The starting design is a nanobody that sits against a mostly helical face of a DUF1330 domain-containing protein from Gammaproteobacteria.

Target: MRFEMLVGLNLSNESLYTAYREAMAPLLTAHEGGFGCDFKVSEVLKAPADTGDATSINRVFTIYFASEQQKDAFFNHEAYQAIKAEYFEKSVNSTTIIASYFNTN

Starting nanobody: EVQLVESGGGLVQAGGSLRLFCAASGFTVSDYFTAWLRQAPGKRREWVALILKSGKTLYADSVKDRFTISRDNAKNTVSLQMNSLKPEDTAIYFCARGVGYDSALWGQGTQVTVSS

Folding the sequences together gives this model.
């Protein structure tokens, strides 16, 4: 059973976002994490409630971890925070966590 | 072909030093970040050090002030200087970079053994 999040992003810079994905991948793998699906969004027809900029989502993916504890360890890791500051924050206008759940994969 | 190869491991007494090397081929090392990770027997792989494209370096708390990551663009290598080694530093050391979304390119690793 693994912990998953369905996430929507409003990307402003695809090159920097790609660099972010490449930079985080070794750390993500060390936390037994990965991406499940990954989509470019052509149009938002209806947005989730209470999600500010959800009508401007242009990327949707799932990200998973072996446990919620591994998810917390990853996102709180100082190496991740440095990667986020250098790449993610400069390439993403907004983040929407659409759902969090446990999956039996 | 795109490849990372680690070297420089060995047996050393506690308090000693080693320098590990990560040689890149098939790509320019400065176009990517590079990480060092390690795996002790029976444990999961843990992050040790990172050098970003900008040259900014980061270290795990357990190795801070003892280990130094650096990049030699002329030799297309990344190195890890390990000082004041402890028995708990015993592990296979891997260098890695990201590939695509959630993949990493790894070397085969180099063994570091620190005796007390």
């Amino acid at each position: 059973m693994r912990f998953e999040m369905l996430v929507g992003l409003n990307l402003s810079n695809e090159s920097l976002y790609t660099a972010y994905r490449e930079a985080m991948a070794p750390l993500l793998t060390a936390h037994e994490g990965g991406f499940g699906c990954d989509f470019k969004v052509s149009e938002v027809l209806k947005a989730p409630a209470d999600t500010g900029d959800a009508t401007s989502i242009n990327r949707v993916f799932t990200i998973y971890f072996a446990s919620e504890q591994q998810k917390d360890a990853f996102f709180n890791h100082e190496a991740y925070q440095a990667i986020k500051a250098e790449y993610f924050e400069k390439s993403v206008n907004s983040t929407t966590i659409i759902a969090s759940y446990f999956n039996t994969n | 072909e795109v490849q990372l190869v680690e070297s420089g491991g060995g047996l050393v007494q506690a308090g000693g030093s080693l320098r590990l090397f990560c040689a890149a081929s098939g790509f320019t090392v400065s176009d990517y970040f590079t990480a060092w990770l390690r795996q002790a027997p029976g444990k999961r792989r843990e992050w040790v050090a990172l050098i970003l494209k900008s040259g900014k370096t980061l270290y795990a708390d357990s190795v801070k002030d003892r280990f130094t990551i650096s990049r030699d663009n002329a030799k297309n290598t990344v190195s890890l200087q390990m000082n004041s080694l402890k028995p708990e530093d015993t592990a296979i050391y891997f260098c890695a970079r990201g590939v695509g979304y959630d993949s990493a390119l790894w070397g085969q690793g180099t063994q570091v053994t620190v005796s007390s």

Residues are numbered sequentially along each chain, without an antibody numbering scheme. The nanobody's Phe33, Ala96 and Ala104 gather around the target's Pro26, while Asp102 in CDR3 rests on the target's Gly34 and Phe35. The framework joins in: Trp47 lies against the target's Leu27 and His77 to Ala79, and Arg44 forms a salt bridge with its Glu32. All structures and binding effects here come from building and scoring models, with nothing measured. Every mutation is on the nanobody, and each variant is compared with the working design, the best so far.

D102V replaces the aspartate that rests on the target's Gly34 and Phe35. It is predicted to be deleterious, and the model cannot place the variant with confidence. Valine is branched and nonpolar, so it may be a poor match for a strand whose backbone offers polar partners.

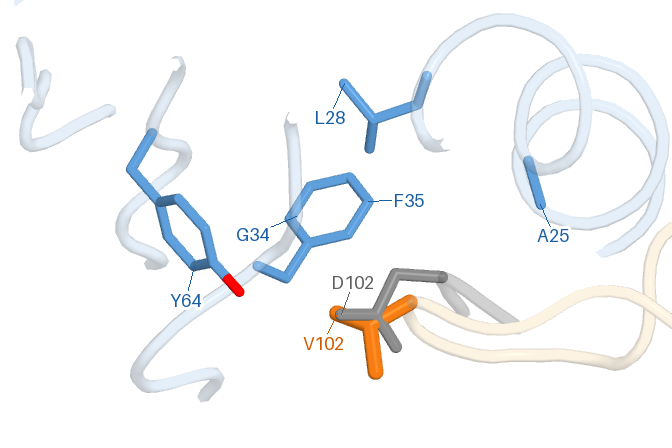
D102V near the target's Gly34 and Phe35, with the old side chain gray, the new one orange and target residues blue. Only one of the repeated predictions is pictured each time, with dashes for its possible hydrogen bonds; the text follows the consensus of the predictions, so the two can differ.

L50R and Y101R put arginines at two lightly engaged positions. Leu50 grazes the target's Ala79 and Ile83, and Tyr101 skims its Arg21, Ala25, Phe35, Asp38 and Arg59. The pair is inferior by the score, with no reliable binding arrangement. A charge beside nonpolar residues could be responsible, as could one beside the target's own arginines.

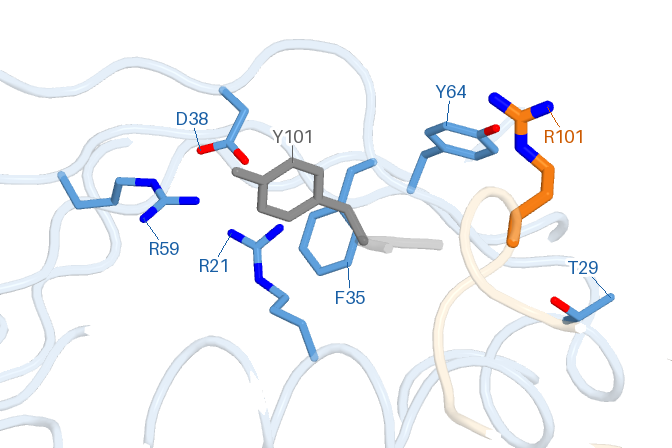
Y101R overlaid on the earlier design's pose, near the target's Arg21, Asp38 and Arg59.

Y32R and F33H change neighbors in CDR1. Tyr32 only brushes the target's Glu22, while Phe33 lies against Glu22, Ala23 and Pro26. The variant is predicted to strengthen binding and becomes the working design. Arg32 forms a salt bridge with Glu22, and His33 hydrogen-bonds to the backbone of Ala19 while contacting Glu22, Ala23 and Tyr87. Both give polar groups on the target a partner, a plausible source of the gain, though their shares cannot be separated.

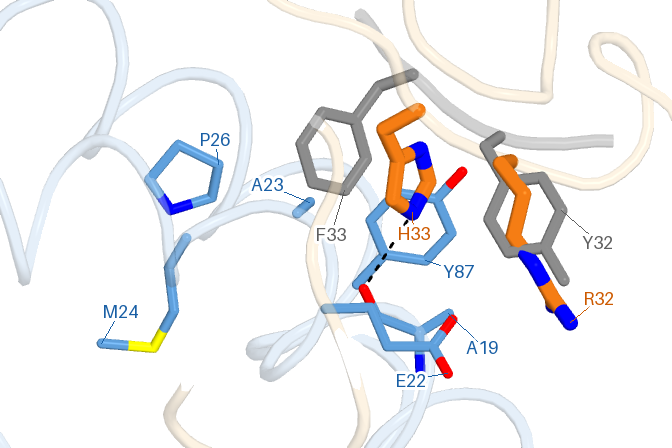
Y32R and F33H beside the target's Ala19, Glu22, Ala23 and Tyr87.

H33K exchanges that hydrogen-bonding histidine for lysine, and K56F alters a CDR2 lysine at the edge of the target's Glu86. Together they are predicted to be strongly deleterious. No dependable structure emerges, but a flexible lysine may be unable to reproduce the histidine ring's fit, and phenylalanine removes a positive charge near an acid.

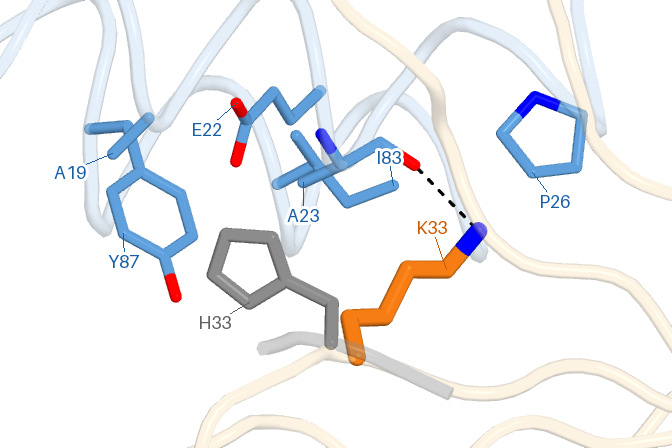
H33K among the target's Ala19, Glu22, Ala23 and Tyr87.

Y101W enlarges an aromatic residue that, in the working design, leans on the target's Arg21 and Asp38. The change is predicted to be neutral, so tyrosine stays. Tryptophan touches the same residues, suggesting that either ring serves and the extra area adds little.

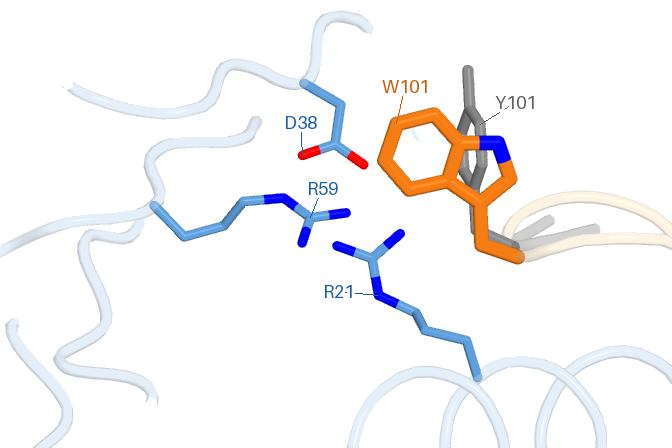
Y101W next to the target's Arg21, Asp38 and Arg59.

G98R adds a long side chain to a CDR3 glycine whose backbone hydrogen-bonds to the backbone of the target's Glu22. Binding is predicted to weaken sharply, and the complex cannot be modelled confidently. Although an acid is nearby, the loop probably runs too close to the helix to take a bulky residue comfortably.

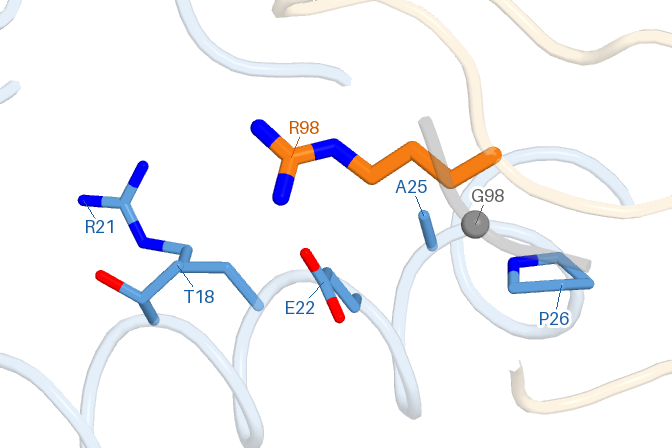
G98R by the target's Arg21, Glu22, Ala25 and Pro26.

S54T and G100D act at the rim, where Ser54 grazes the target's Glu86 and Gly100 grazes Arg21 and Glu22. This variant is superior by the score, and both mutations are carried forward. Thr54 lightly touches Glu86 and Tyr87, and Asp100 just reaches Glu22. Such faint contacts do not explain the improvement.

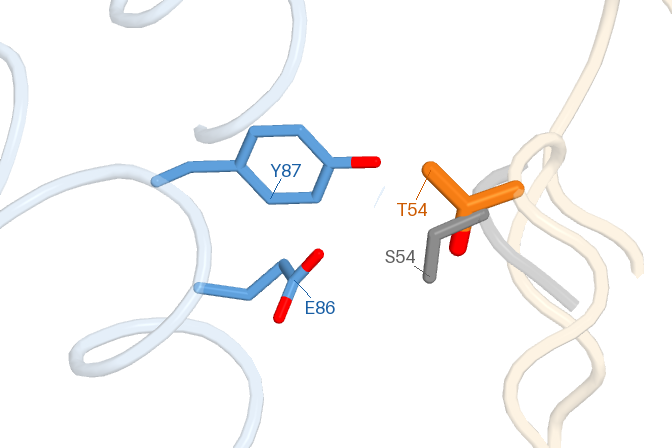
S54T alongside the target's Glu86 and Tyr87.

L58F and D102M replace a CDR2 leucine resting on the target's Ala82 and the aspartate on its Phe35. The combination is predicted to be highly deleterious. Phe58 keeps the Ala82 contact, but Met102 hardly reaches Phe35, and the nanobody's Trp106 loses contact with Pro26. As with valine, a nonpolar residue may serve poorly at 102, though Phe58 could share the blame.

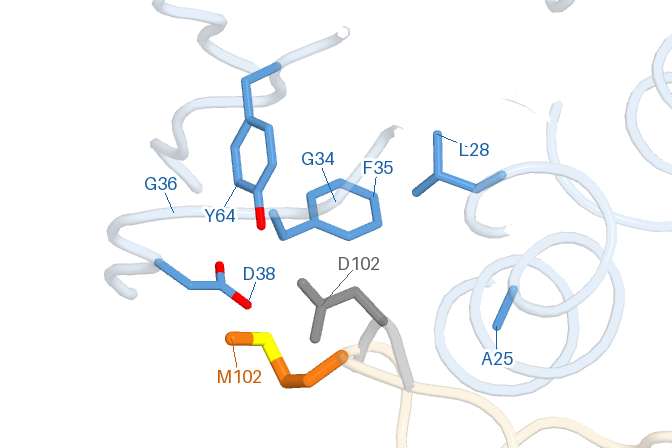
D102M near the target's Gly34, Phe35 and Asp38.

H33M changes only the histidine that bonds to the target's Ala19 and touches Glu22, Ala23 and Tyr87. It is predicted to weaken binding. Methionine settles on Ala23 and Pro26, giving up the hydrogen bond and the Glu22 and Tyr87 contacts. This isolates position 33 and suggests that histidine's polar ring supplies something nonpolar packing cannot.

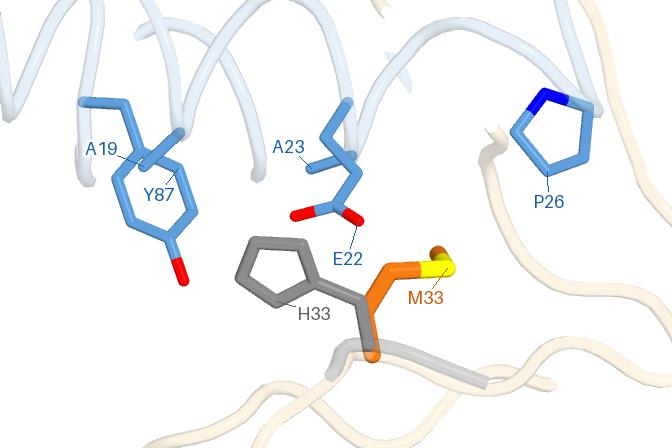
H33M with the target's Ala19, Ala23, Pro26 and Tyr87.

H33F and D100G restore two starting residues, removing the same histidine and an aspartate that skims the target's Glu22. The variant is far inferior by the score. Like methionine, Phe33 lies on Ala23 and Pro26 with no bond to Ala19, while Gly100 remains marginal. Arg32 is still present, so it evidently cannot make up for both reversions.

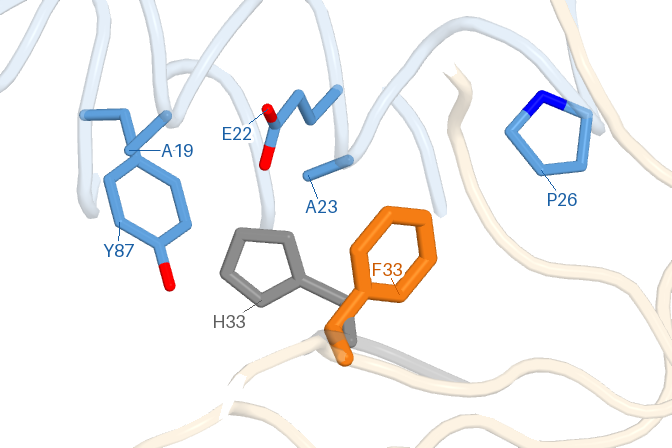
H33F with the target's Ala19, Glu22, Ala23 and Pro26.

K53L and K56W swap two CDR2 lysines for hydrophobic residues. Lys53 is at the fringe of the target's Ala19 and Tyr87, and Lys56 now forms a salt bridge with Glu86. A large loss of binding is predicted. Leu53 only brushes Tyr87, and Trp56 only brushes Glu86. The likely cost is giving up favorable charge with no real packing in return.

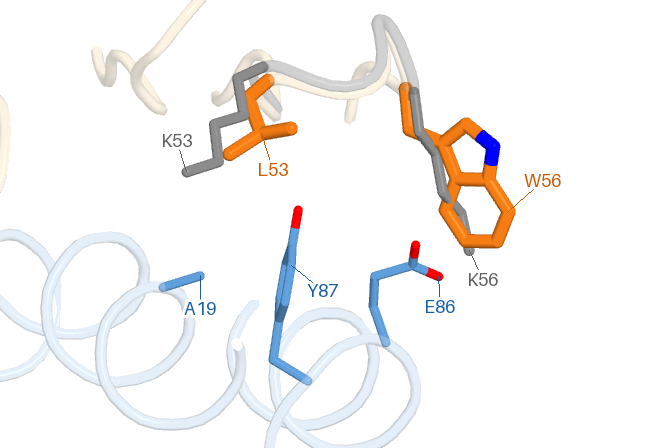
K53L and K56W near the target's Ala19, Glu86 and Tyr87.

A35S and L58N introduce polar groups where the nanobody's Ala35 grazes the target's Pro26 and Leu58 rests on Ala82. They are predicted to be deleterious. Both positions keep those contacts, and Lys56 gains packing against Glu86. The contact pattern offers no clear explanation, though proline and alanine side chains have no hydrogen bonds to offer the newcomers.

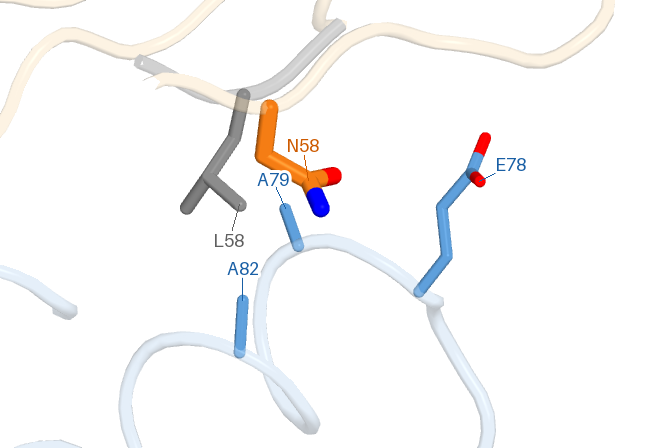
L58N facing the target's Glu78, Ala79 and Ala82.

Y59N and D102L alter the nanobody's Tyr59, which skims the target's Glu78, and the aspartate against its Phe35. By the score, this variant is inferior. Asn59 stays peripheral, and Leu102 retains only a slight touch on Phe35. Leucine thus follows methionine in loosening that contact, consistent with a preference for aspartate, although Asn59 may also matter.

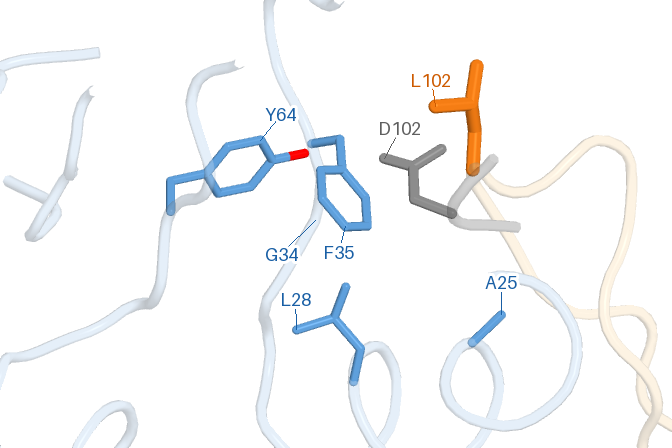
D102L beside the target's Gly34, Phe35 and Tyr64.

L58F and G98F put aromatic rings in place of the leucine on the target's Ala82 and the glycine now lightly touching Glu22, Ala25 and Pro26. Binding is predicted to weaken. Phe58 stays on Ala82, and Phe98 lies across Ala25, Pro26 and Thr29. Other contacts shuffle: the nanobody's Lys64 gains a salt bridge with Glu78, for example, while His33 loses Tyr87 and Trp47 loses Glu78. Bulk at 98 may make new contacts at the price of disturbing the overall fit.

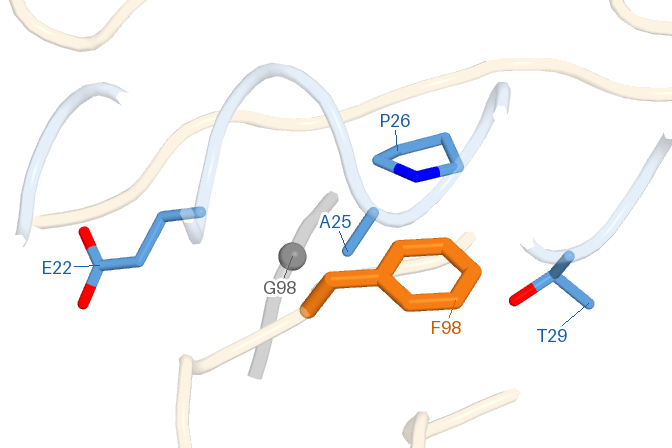
G98F against the target's Glu22, Ala25, Pro26 and Thr29.

A35K and A96V enlarge two nanobody alanines facing the target's Pro26, with Ala35 grazing it and Ala96 sitting against it. The pair is predicted to be severely deleterious, and its placement on the target is uncertain. Crowding around the proline or burial of lysine's charge could account for this.

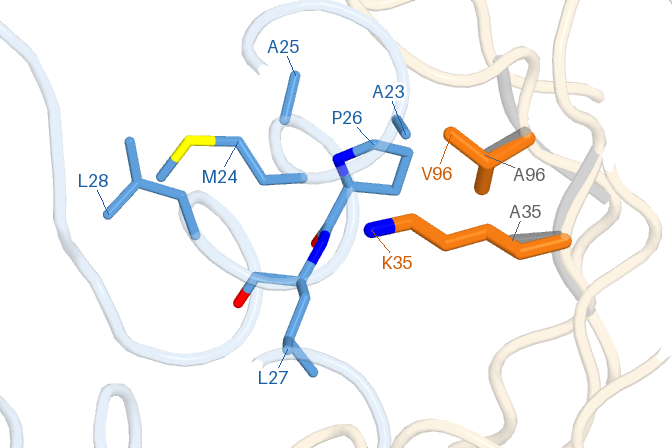
A35K and A96V overlaid on the earlier design's pose, by the target's Ala23, Pro26 and Leu27.

A104L extends another alanine that sits against the target's Pro26. It is predicted to be strongly beneficial and joins the working design. Leu104 covers Ala25, Pro26 and Thr29. The nanobody's Ala35 and Trp47 also close onto Pro26, and Arg44 adds packing against Glu32. Some contacts go, including the salt bridge from Lys56 to Glu86, so that bridge appears dispensable here. Leucine probably fills spare room over a largely nonpolar patch of helix.

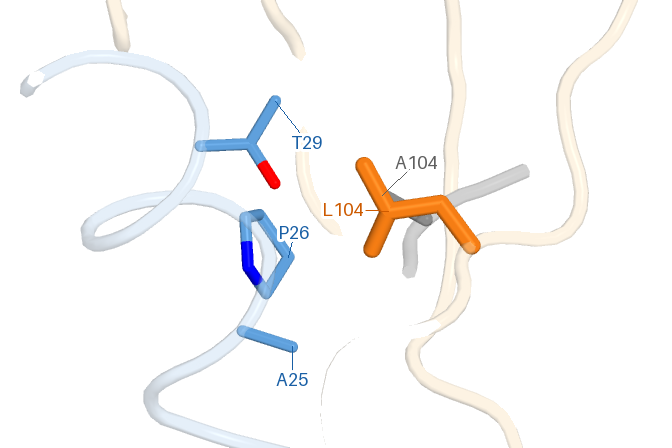
A104L over the target's Ala25, Pro26 and Thr29.

L58I and L104N replace the leucine now spanning the target's Ala79, Ala82 and Ile83 and the one covering Ala25, Pro26 and Thr29. The result is much inferior by the score. Ile58 loses Ile83. Asn104 keeps Ala25 and Pro26 and hydrogen-bonds to Thr29, but Trp47 leaves Pro26. Despite that bond and some contacts gained elsewhere, the reduced hydrophobic coverage seems to dominate, and either mutation could contribute.

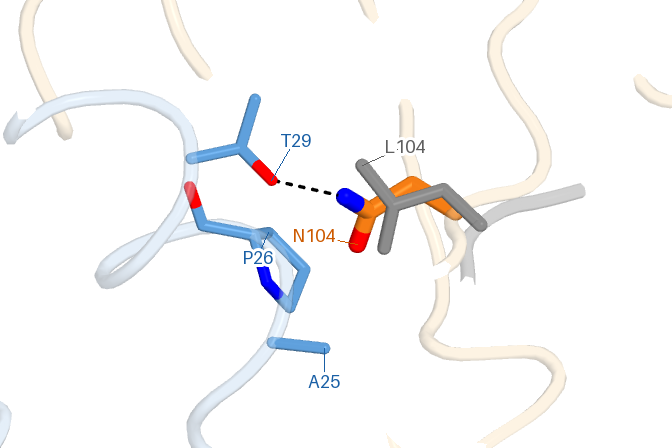
L104N over the target's Ala25, Pro26 and Thr29.

The best design overall carries Y32R, F33H, S54T, G100D and A104L. It is far superior to the start by the score, and its interface is modelled with confidence.

Final nanobody: EVQLVESGGGLVQAGGSLRLFCAASGFTVSDRHTAWLRQAPGKRREWVALILKTGKTLYADSVKDRFTISRDNAKNTVSLQMNSLKPEDTAIYFCARGVDYDSLLWGQGTQVTVSS

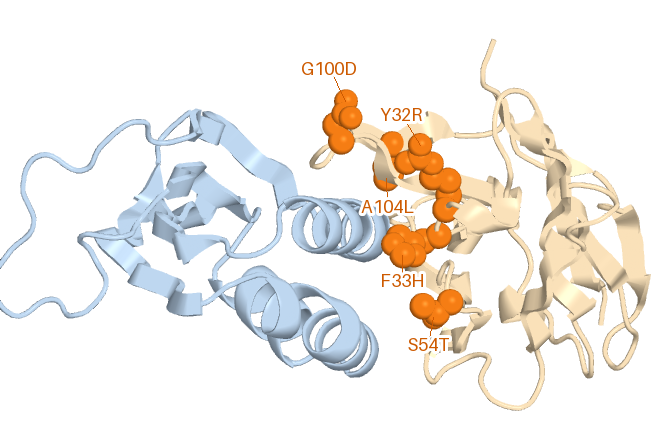
The whole final complex, with the target pale blue, the nanobody pale orange and side chains that differ from the start as orange spheres.

The predictions favor a binder that surrounds the target's Pro26 with well-fitted nonpolar side chains. Leucine at 104 is the clearest single gain, supported by the nanobody's Ala35, Leu37 and Trp47. Along the neighboring helix, Leu50, Leu52 and Leu58 cover the target's Ala79, Ala82, Ile83 and Tyr87. No variant replacing Leu58 improves the score, though each includes another mutation.

Around that core, the models favor specific polar partners: histidine at 33 for the backbone of the target's Ala19, arginine at 32 for its Glu22, and aspartate at 102, which in the final design hydrogen-bonds to the backbone of its Phe35. The framework's Arg44 and Lys64 pair with the target's Glu32 and Glu78, although the nanobody's Asp61 remains close to the like-charged Glu78. Position 101 accepts tyrosine or tryptophan, and Thr54 and Asp100 help as a pair for reasons that remain unclear.

The predictions argue against bulk at 98, nonpolar residues at 102 and replacing His33. With less certainty, because the mutations come in pairs, they also discourage enlarging the nanobody's Ala35 and Ala96, making its CDR2 lysines hydrophobic, and putting polar side chains where leucines cover the target's helices.